Researcher: The target is a ribonuclease P protein component from an unclassified Bacteroidota bacterium: MDTDTKTPSGNKLPKLQRLHGKKAVSMLFSSGTSFFQYPFKIVTSSPTEPTKVPLRFMVSISKRNFKNATDRNRIKRQVREAWRTQKQPLDEVLIKQQKNLDVAFIFTSKNILPSSEINNKIKRVIERLKQDHEVHHTTSG

The starting binder is a nanobody: DVQLQASGGGSVQAGGSLRLSCVASQNINLDIMTGWYRQVPGSQRERVALIALGIITYAGSVEGRFTISRDNAKNSIYLQMNNLKPEDSAVYYCRALDRPDYWGQGTQVTVSS

Folding the sequences together gives this model.
Amino acid sequence: MDTDTKTPSGNKLPKLQRLHGKKAVSMLFSSGTSFFQYPFKIVTSSPTEPTKVPLRFMVSISKRNFKNATDRNRIKRQVREAWRTQKQPLDEVLIKQQKNLDVAFIFTSKNILPSSEINNKIKRVIERLKQDHEVHHTTSG
Amino acid sequence: DVQLQASGGGSVQAGGSLRLSCVASQNINLDIMTGWYRQVPGSQRERVALIALGIITYAGSVEGRFTISRDNAKNSIYLQMNNLKPEDSAVYYCRALDRPDYWGQGTQVTVSS
Repeated sequence: MDTDTKTPSGNKLPKLQRLHGKKAVSMLFSSGTSFFQYPFKIVTSSPTEPTKVPLRFMVSISKRNFKNATDRNRIKRQVREAWRTQKQPLDEVLIKQQKNLDVAFIFTSKNILPSSEINNKIKRVIERLKQDHEVHHTTSG
Repeated sequence: DVQLQASGGGSVQAGGSLRLSCVASQNINLDIMTGWYRQVPGSQRERVALIALGIITYAGSVEGRFTISRDNAKNSIYLQMNNLKPEDSAVYYCRALDRPDYWGQGTQVTVSS
């Protein structure tokens, strides 16, 4: 576990908390579990390789749904900011359980949504992920 | 109700080729993840080939011999299998991750020595 007490500062998601690379993405999708929380398809897995941080995150926006790179980058910023500012309680659960998690958010809406809506939906995803990783839920996969 | 229909399996001698096809009954999003898995009786289903967010990967045992592809206009996923070996014998299942996770019913591949 890295930087055990630091809260995020500013608007940036640290590089170590970003999920990237051919191997990590392939493992996430091939063996991960998924659920849907509009506007997102959520895919998660526990990585088999040690990671320096409890959570790694990525967001993907379809070029088919959004041809303009500016729009895709706007949506990515909305999602990253919502995640960065709200993920701490999930970090804490994972650290306590000595678990690591990779999470991908796949944006499925054909429309740009207000930041307030994105924040609310990501809050719901985080609550679900916390529940999935707490002791009393036997079917988290 | 969306279904994935897998076809193209059959019996072939070692060294031969087969092309598997998987066609969705309706338009679905093939851009998130599509893949081919295989299973022999008594074993868990294993990944053979995957396209995830545009990244293509293969199981080590098939790399260089198998090629995954897709055609969004035809709602189709393909697996070209060359230089087939008896250990490639299995039921092959296609998969597409869209809003729900879709699986094909499977197509049998049998490679005789």

Numbering runs sequentially along each chain. What does the site look like?

Modeller: All structures and binding effects here are computed predictions, with no experimental measurement behind them. The target presents a helix bearing K22, V25, S26, F29 and S30, strands bearing S34, F36, K41, V43, M58, S60 and I106, and a loop bearing R64. All three binder CDR loops gather around the ring of target F29.

Researcher: Is the version with R99E and P100D in CDR3 a better binder than the starting design?

Modeller: No, it is predicted to be far poorer. Binder R99 originally rests against target F36 and hydrogen-bonds through its backbone to target K41, which P100 only grazes. The variant has no reliable docking position, and neither mutation can be singled out.

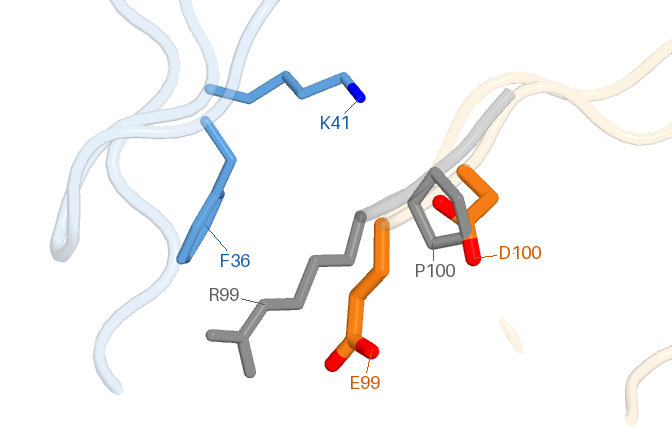
R99E and P100D near target F36 and K41, with old side chains gray, new ones orange and target residues blue. Only one of the repeated predictions is pictured each time, with dashes for its possible hydrogen bonds; only those that persist from model to model count as bonds in the text.

Researcher: Do L30E in CDR1 and R95N in CDR3 leave binding unchanged?

Modeller: No, predicted binding drops sharply, with no convincing complex. Binder L30 has no stable contact to lose, but R95 hydrogen-bonds to the backbone of target F29. Asparagine may be too short to reach, though L30E could also contribute.

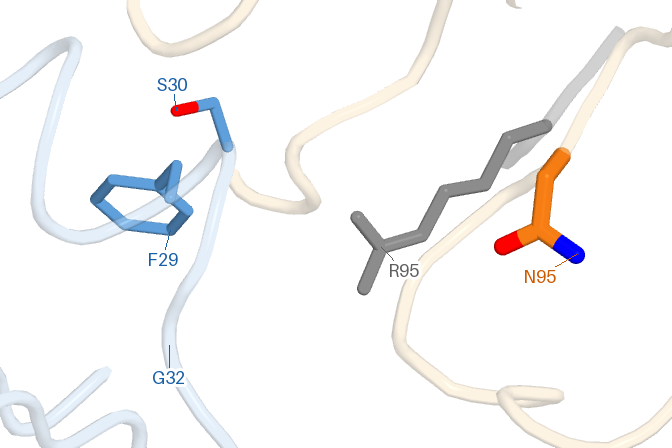
R95N overlaid on the earlier pose, near target F29, S30 and G32.

Researcher: I56L with T57D, both in CDR2, would impair recognition of the target. True?

Modeller: Not true; predicted recognition improves, and both mutations carry forward. Binder D57 keeps threonine's hydrogen bond and packing with target S26. Both mutated positions lose contact with target K22, and binder L50 leaves target F29, so the contacts don't explain the gain. Aspartate's charge may suit the nearby lysine.

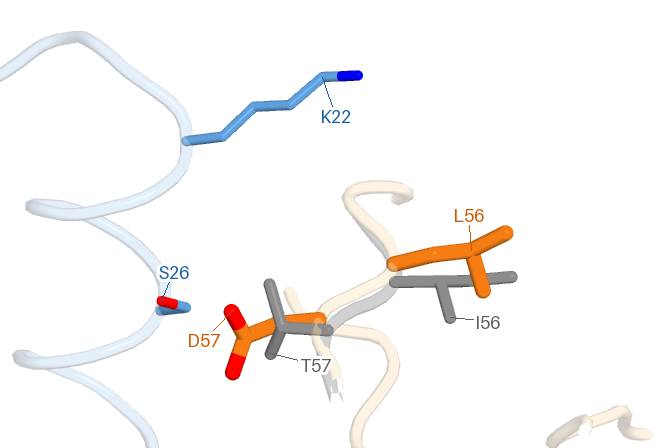
I56L and T57D beside target K22 and S26.

Researcher: True or false: relative to the best design so far, I55S in CDR2 would favor binding.

Modeller: False; it is predicted to disfavor binding. Binder I55 lies against target K22 and V25, whereas the small, polar serine makes no lasting contact. Losing that nonpolar cover probably accounts for the cost in this design.

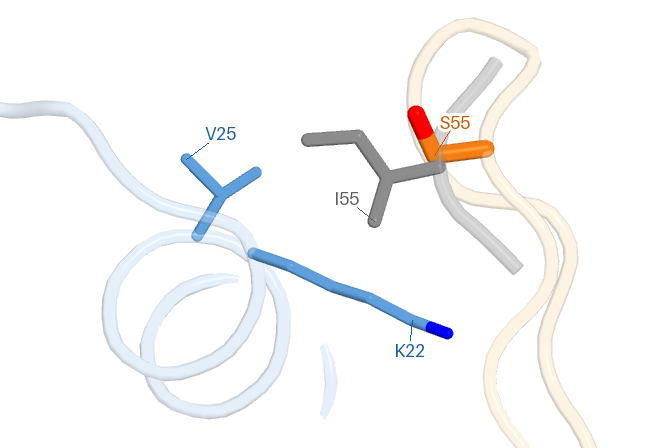
I55S beside target K22 and V25.

Researcher: Do I55P and R95K impair binding?

Modeller: Yes, predicted binding is severely impaired, and the binder's placement becomes uncertain. In the best design so far, I55 covers target K22 and V25, while R95 only brushes target F29, S30 and G32. Proline may distort CDR2, but its effect can't be separated from the lysine's.

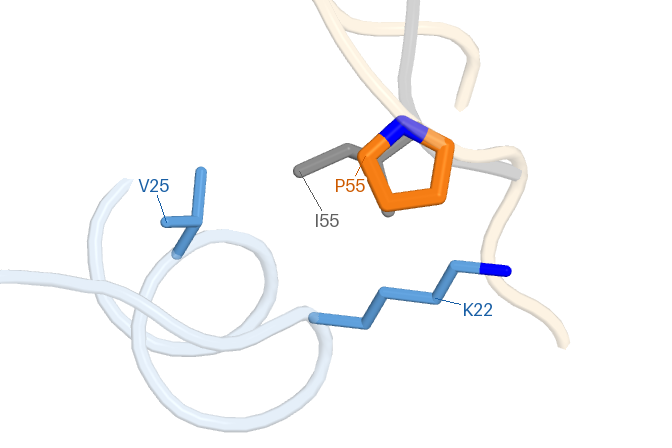
I55P overlaid on the earlier pose, near target K22 and V25.

Researcher: How would L53Q in CDR2 change the interaction?

Modeller: It is expected to weaken it. Binder L53 nestles among target F29, M58, S60 and I106. Glutamine keeps F29 and M58, reaches V25 and hydrogen-bonds to S60, but loses I106. The new bond probably doesn't repay burying a polar amide in this largely greasy patch.

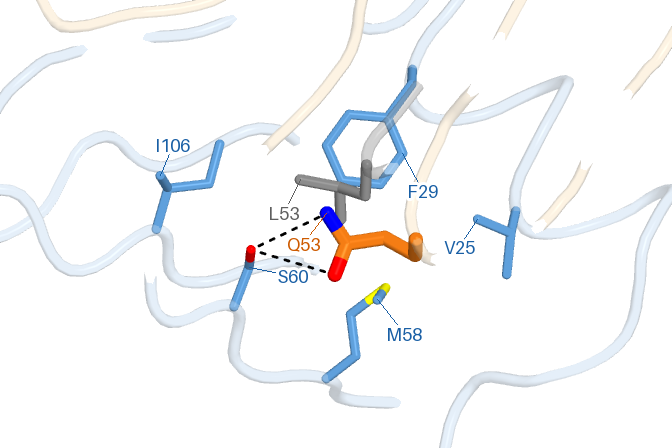
L53Q among target V25, F29, M58, S60 and I106.

Researcher: Is the variant with M33N in CDR1 and R95Q a better binder than the best design so far?

Modeller: No, it is predicted to be much poorer, with no dependable binding mode. Binder M33 leans on target F29, while R95 makes only glancing contacts. A short, polar asparagine may cover that ring badly, though either mutation could be responsible.

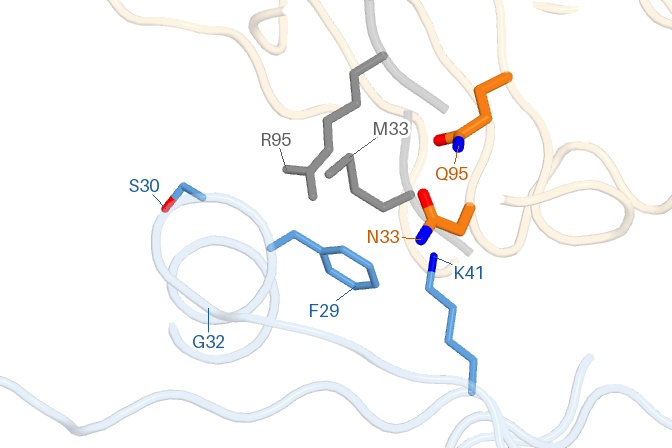
M33N and R95Q near target F29, S30, G32 and K41.

Researcher: Do I32M in CDR1 and I55L leave binding unchanged?

Modeller: No, computed binding falls steeply, and no clear pose emerges. Beforehand, binder I32 touches target I106, and I55 touches target K22 and V25. Both replacements remain hydrophobic, which suggests that shape matters at one or both positions.

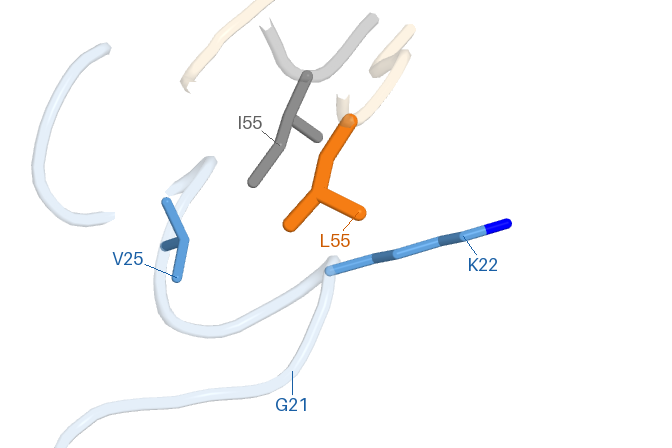
I55L beside target G21, K22 and V25.

Researcher: L97M in CDR3 would impair recognition. True?

Modeller: Not true; modelled recognition improves, so M97 joins the best design so far. It retains leucine's contacts with target F29 and K41 and adds V43, plausibly because it is longer and more flexible. Elsewhere, binder I32 now meets target K41, and binder D101 gains a hydrogen bond to target S34 and a salt bridge with K41.

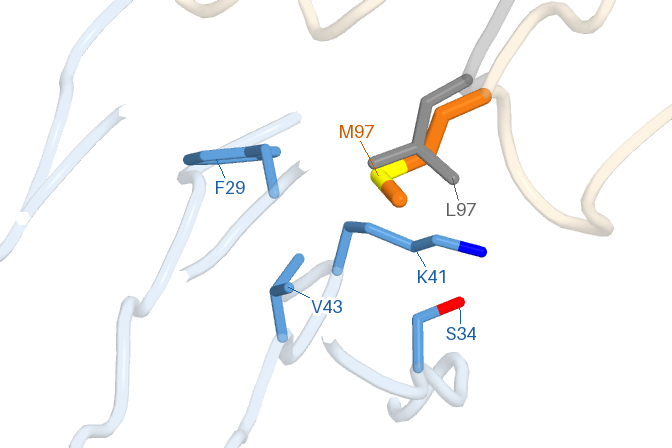
L97M among target F29, S34, K41 and V43.

Researcher: True or false: D98L in CDR3 would favor binding.

Modeller: False; it is predicted to disfavor binding strongly, leaving no trustworthy pose. Binder D98 bonds to target K41 through its backbone, which leucine could also do, so the contact alone doesn't explain this. Aspartate may support the loop's shape or complement the local positive charge.

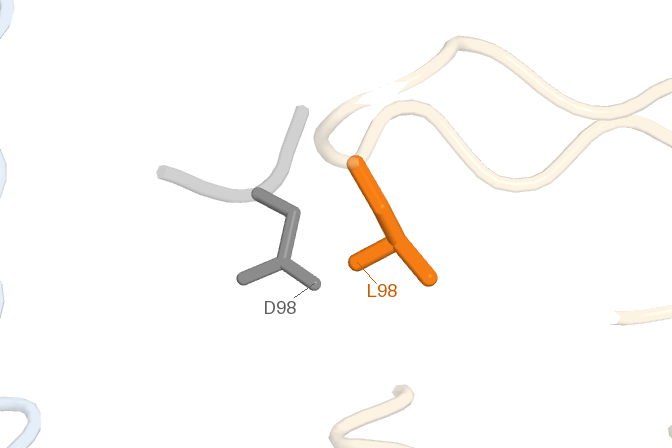
D98L, with no target residue close enough to be drawn.

Researcher: Do L53I and I55A impair binding?

Modeller: Yes, computed binding is badly impaired. Binder I53 keeps leucine's contacts with target F29 and S60 but trades I106 for M58. Binder A55 loses target V25 and only skims K22. Poorer packing along CDR2 is a plausible cause, though each mutation's share is unknown.

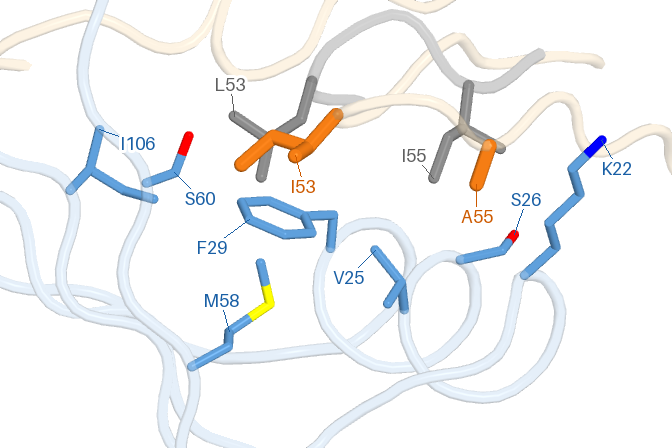
L53I and I55A among target K22, V25, F29, M58, S60 and I106.

Researcher: How would A52P and D57I, both in CDR2, change the interaction?

Modeller: They are predicted to weaken it drastically, and the binder finds no settled position. Beforehand, binder A52 sits against target F29, and binder D57 touches and hydrogen-bonds to target S26. Isoleucine's side chain cannot make that bond, and proline may strain the loop; either could matter.

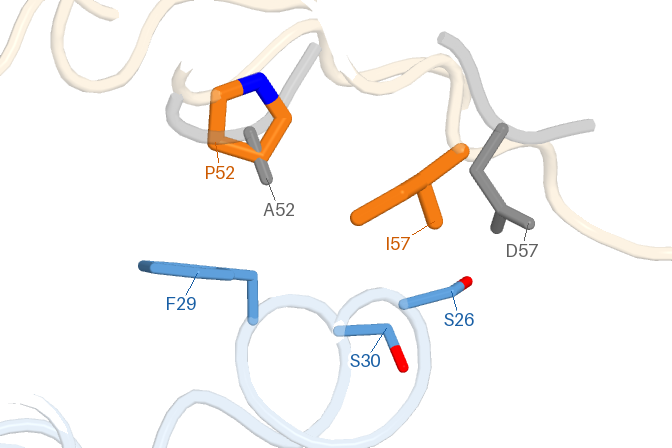
A52P and D57I near target S26, F29 and S30.

Researcher: Is the variant with D101Y in CDR3 a better binder than the best design so far?

Modeller: No, it is predicted to be far poorer, and the complex is no longer well defined. Binder D101 hydrogen-bonds to target S34 and pairs with the charge of target K41. Tyrosine cannot form that salt bridge, and its ring may crowd the site.

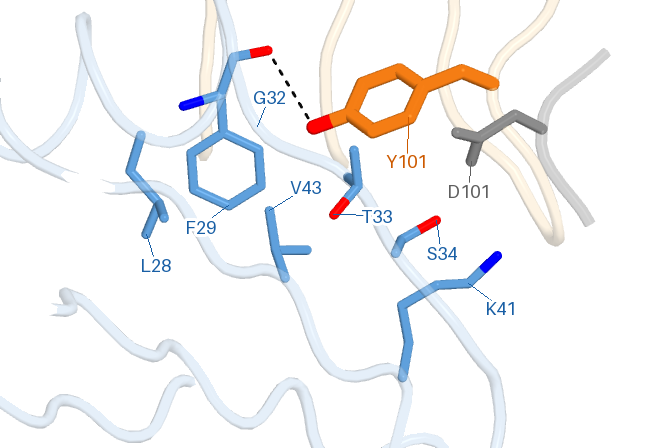
D101Y near target F29, S34, K41 and V43.

Researcher: Does D31G in CDR1, together with D57T, leave binding unchanged?

Modeller: No, modelled binding goes down greatly. Glycine removes binder D31's salt bridge with target R64, while T57 preserves the contacts with target S26. Binder L50 regains target F29, and binder I32 loses target K41. The missing salt bridge is a plausible cause, but the variant also undoes part of an earlier favorable pair.

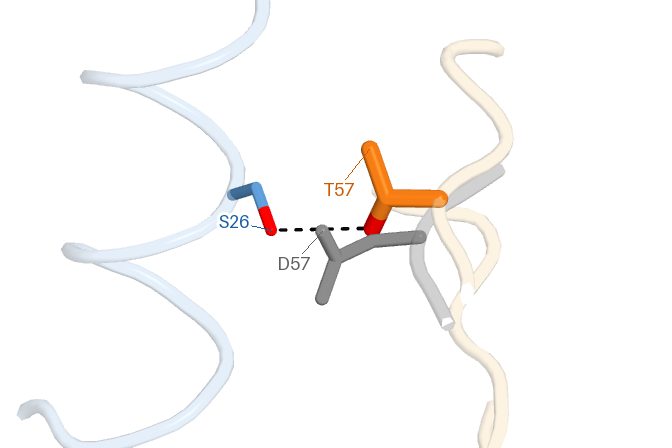
D57T beside target S26.

Researcher: L50Y in CDR2 with D101N would impair recognition. True?

Modeller: True, predicted recognition is impaired. Binder Y50 keeps leucine's contact with target S30, adds F29 and hydrogen-bonds to the S26 backbone. However, binder Y37 in the framework loses its bond to the target S30 backbone, and binder D57 no longer rests against S26. Binder N101 hydrogen-bonds to target S34 and K41 but lacks aspartate's salt bridge. Together, the losses seem to outweigh the additions.

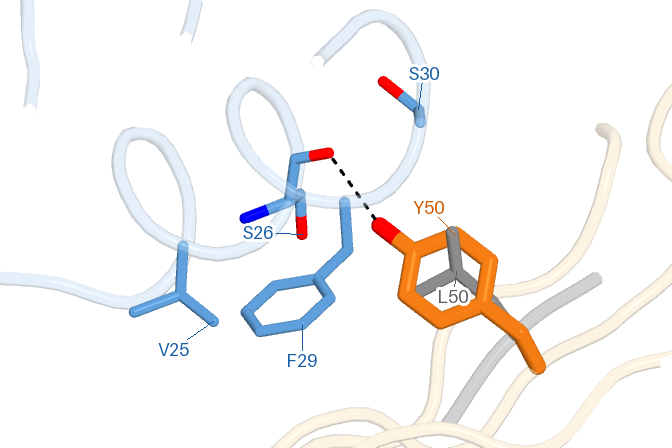
L50Y near target V25, S26, F29 and S30.

Researcher: True or false: A52V with I55S would favor binding.

Modeller: True, according to the predictions, and both mutations carry forward. Binder V52 meets target F29 as alanine does, but offers more nonpolar surface. Binder S55 gives up target K22 and V25, while the backbone of binder L56 gains a hydrogen bond to K22. Since I55S alone is unfavorable in an earlier design, valine may supply the gain, or the pair may let CDR2 settle differently. No variant isolates A52V.

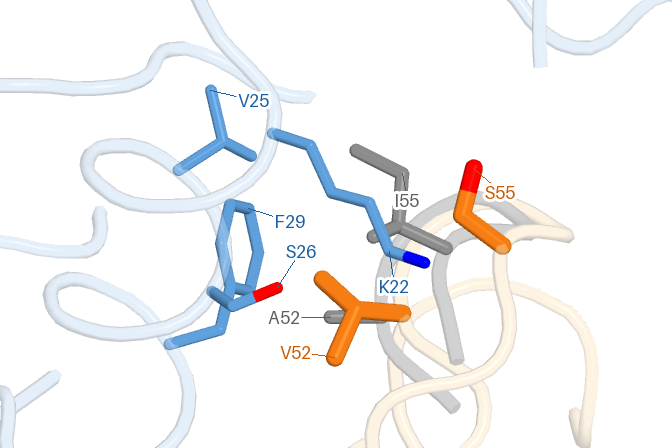
A52V and I55S near target K22, V25, S26 and F29.

Researcher: Which design is best overall?

Modeller: That last variant, which is predicted to bind far better than the starting design. It carries A52V, I55S, I56L, T57D and L97M: DVQLQASGGGSVQAGGSLRLSCVASQNINLDIMTGWYRQVPGSQRERVALIVLGSLDYAGSVEGRFTISRDNAKNSIYLQMNNLKPEDSAVYYCRAMDRPDYWGQGTQVTVSS

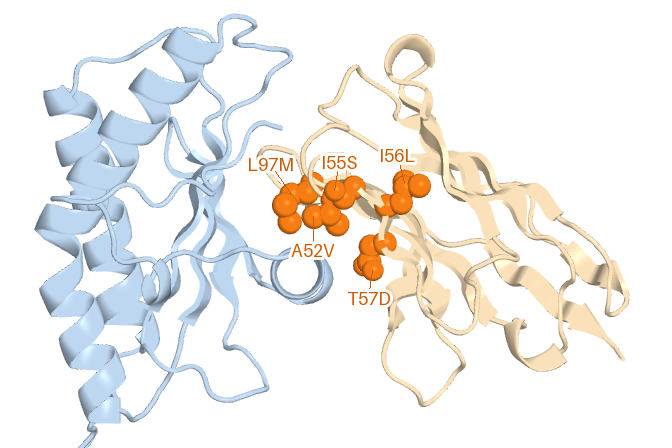
The final complex, with the target pale blue, the binder pale orange and side chains that differ from the start as orange spheres.

Researcher: What does this target want from a binder?

Modeller: The predictions favor a hydrophobic cluster around target F29, made by binder I32, M33, V52, L53 and M97. Leucine is preferred to glutamine at 53, and methionine to leucine at 97, where it also reaches target V43.

Around that cluster, they favor acidic side chains. Binder D101 pairs with target K41 and bonds to S34, binder D31 pairs with target R64, and binder D57 lies against target S26, although the evidence for D31 and D57 comes from paired mutations. Backbone hydrogen bonds complete the interface: the backbones of binder D98 and R99 hold target K41, that of binder L56 holds target K22, and binder Y37 and R95 reach the target S30 backbone.

The predictions argue against bulky, uncharged replacements for binder D98 or D101, and against every tested pair that replaces R95 or puts proline in CDR2. Extra negative charge doesn't help everywhere, as R99E with P100D shows. Position 55 appears to depend on its neighbours, with serine favored only in the variant that also has V52.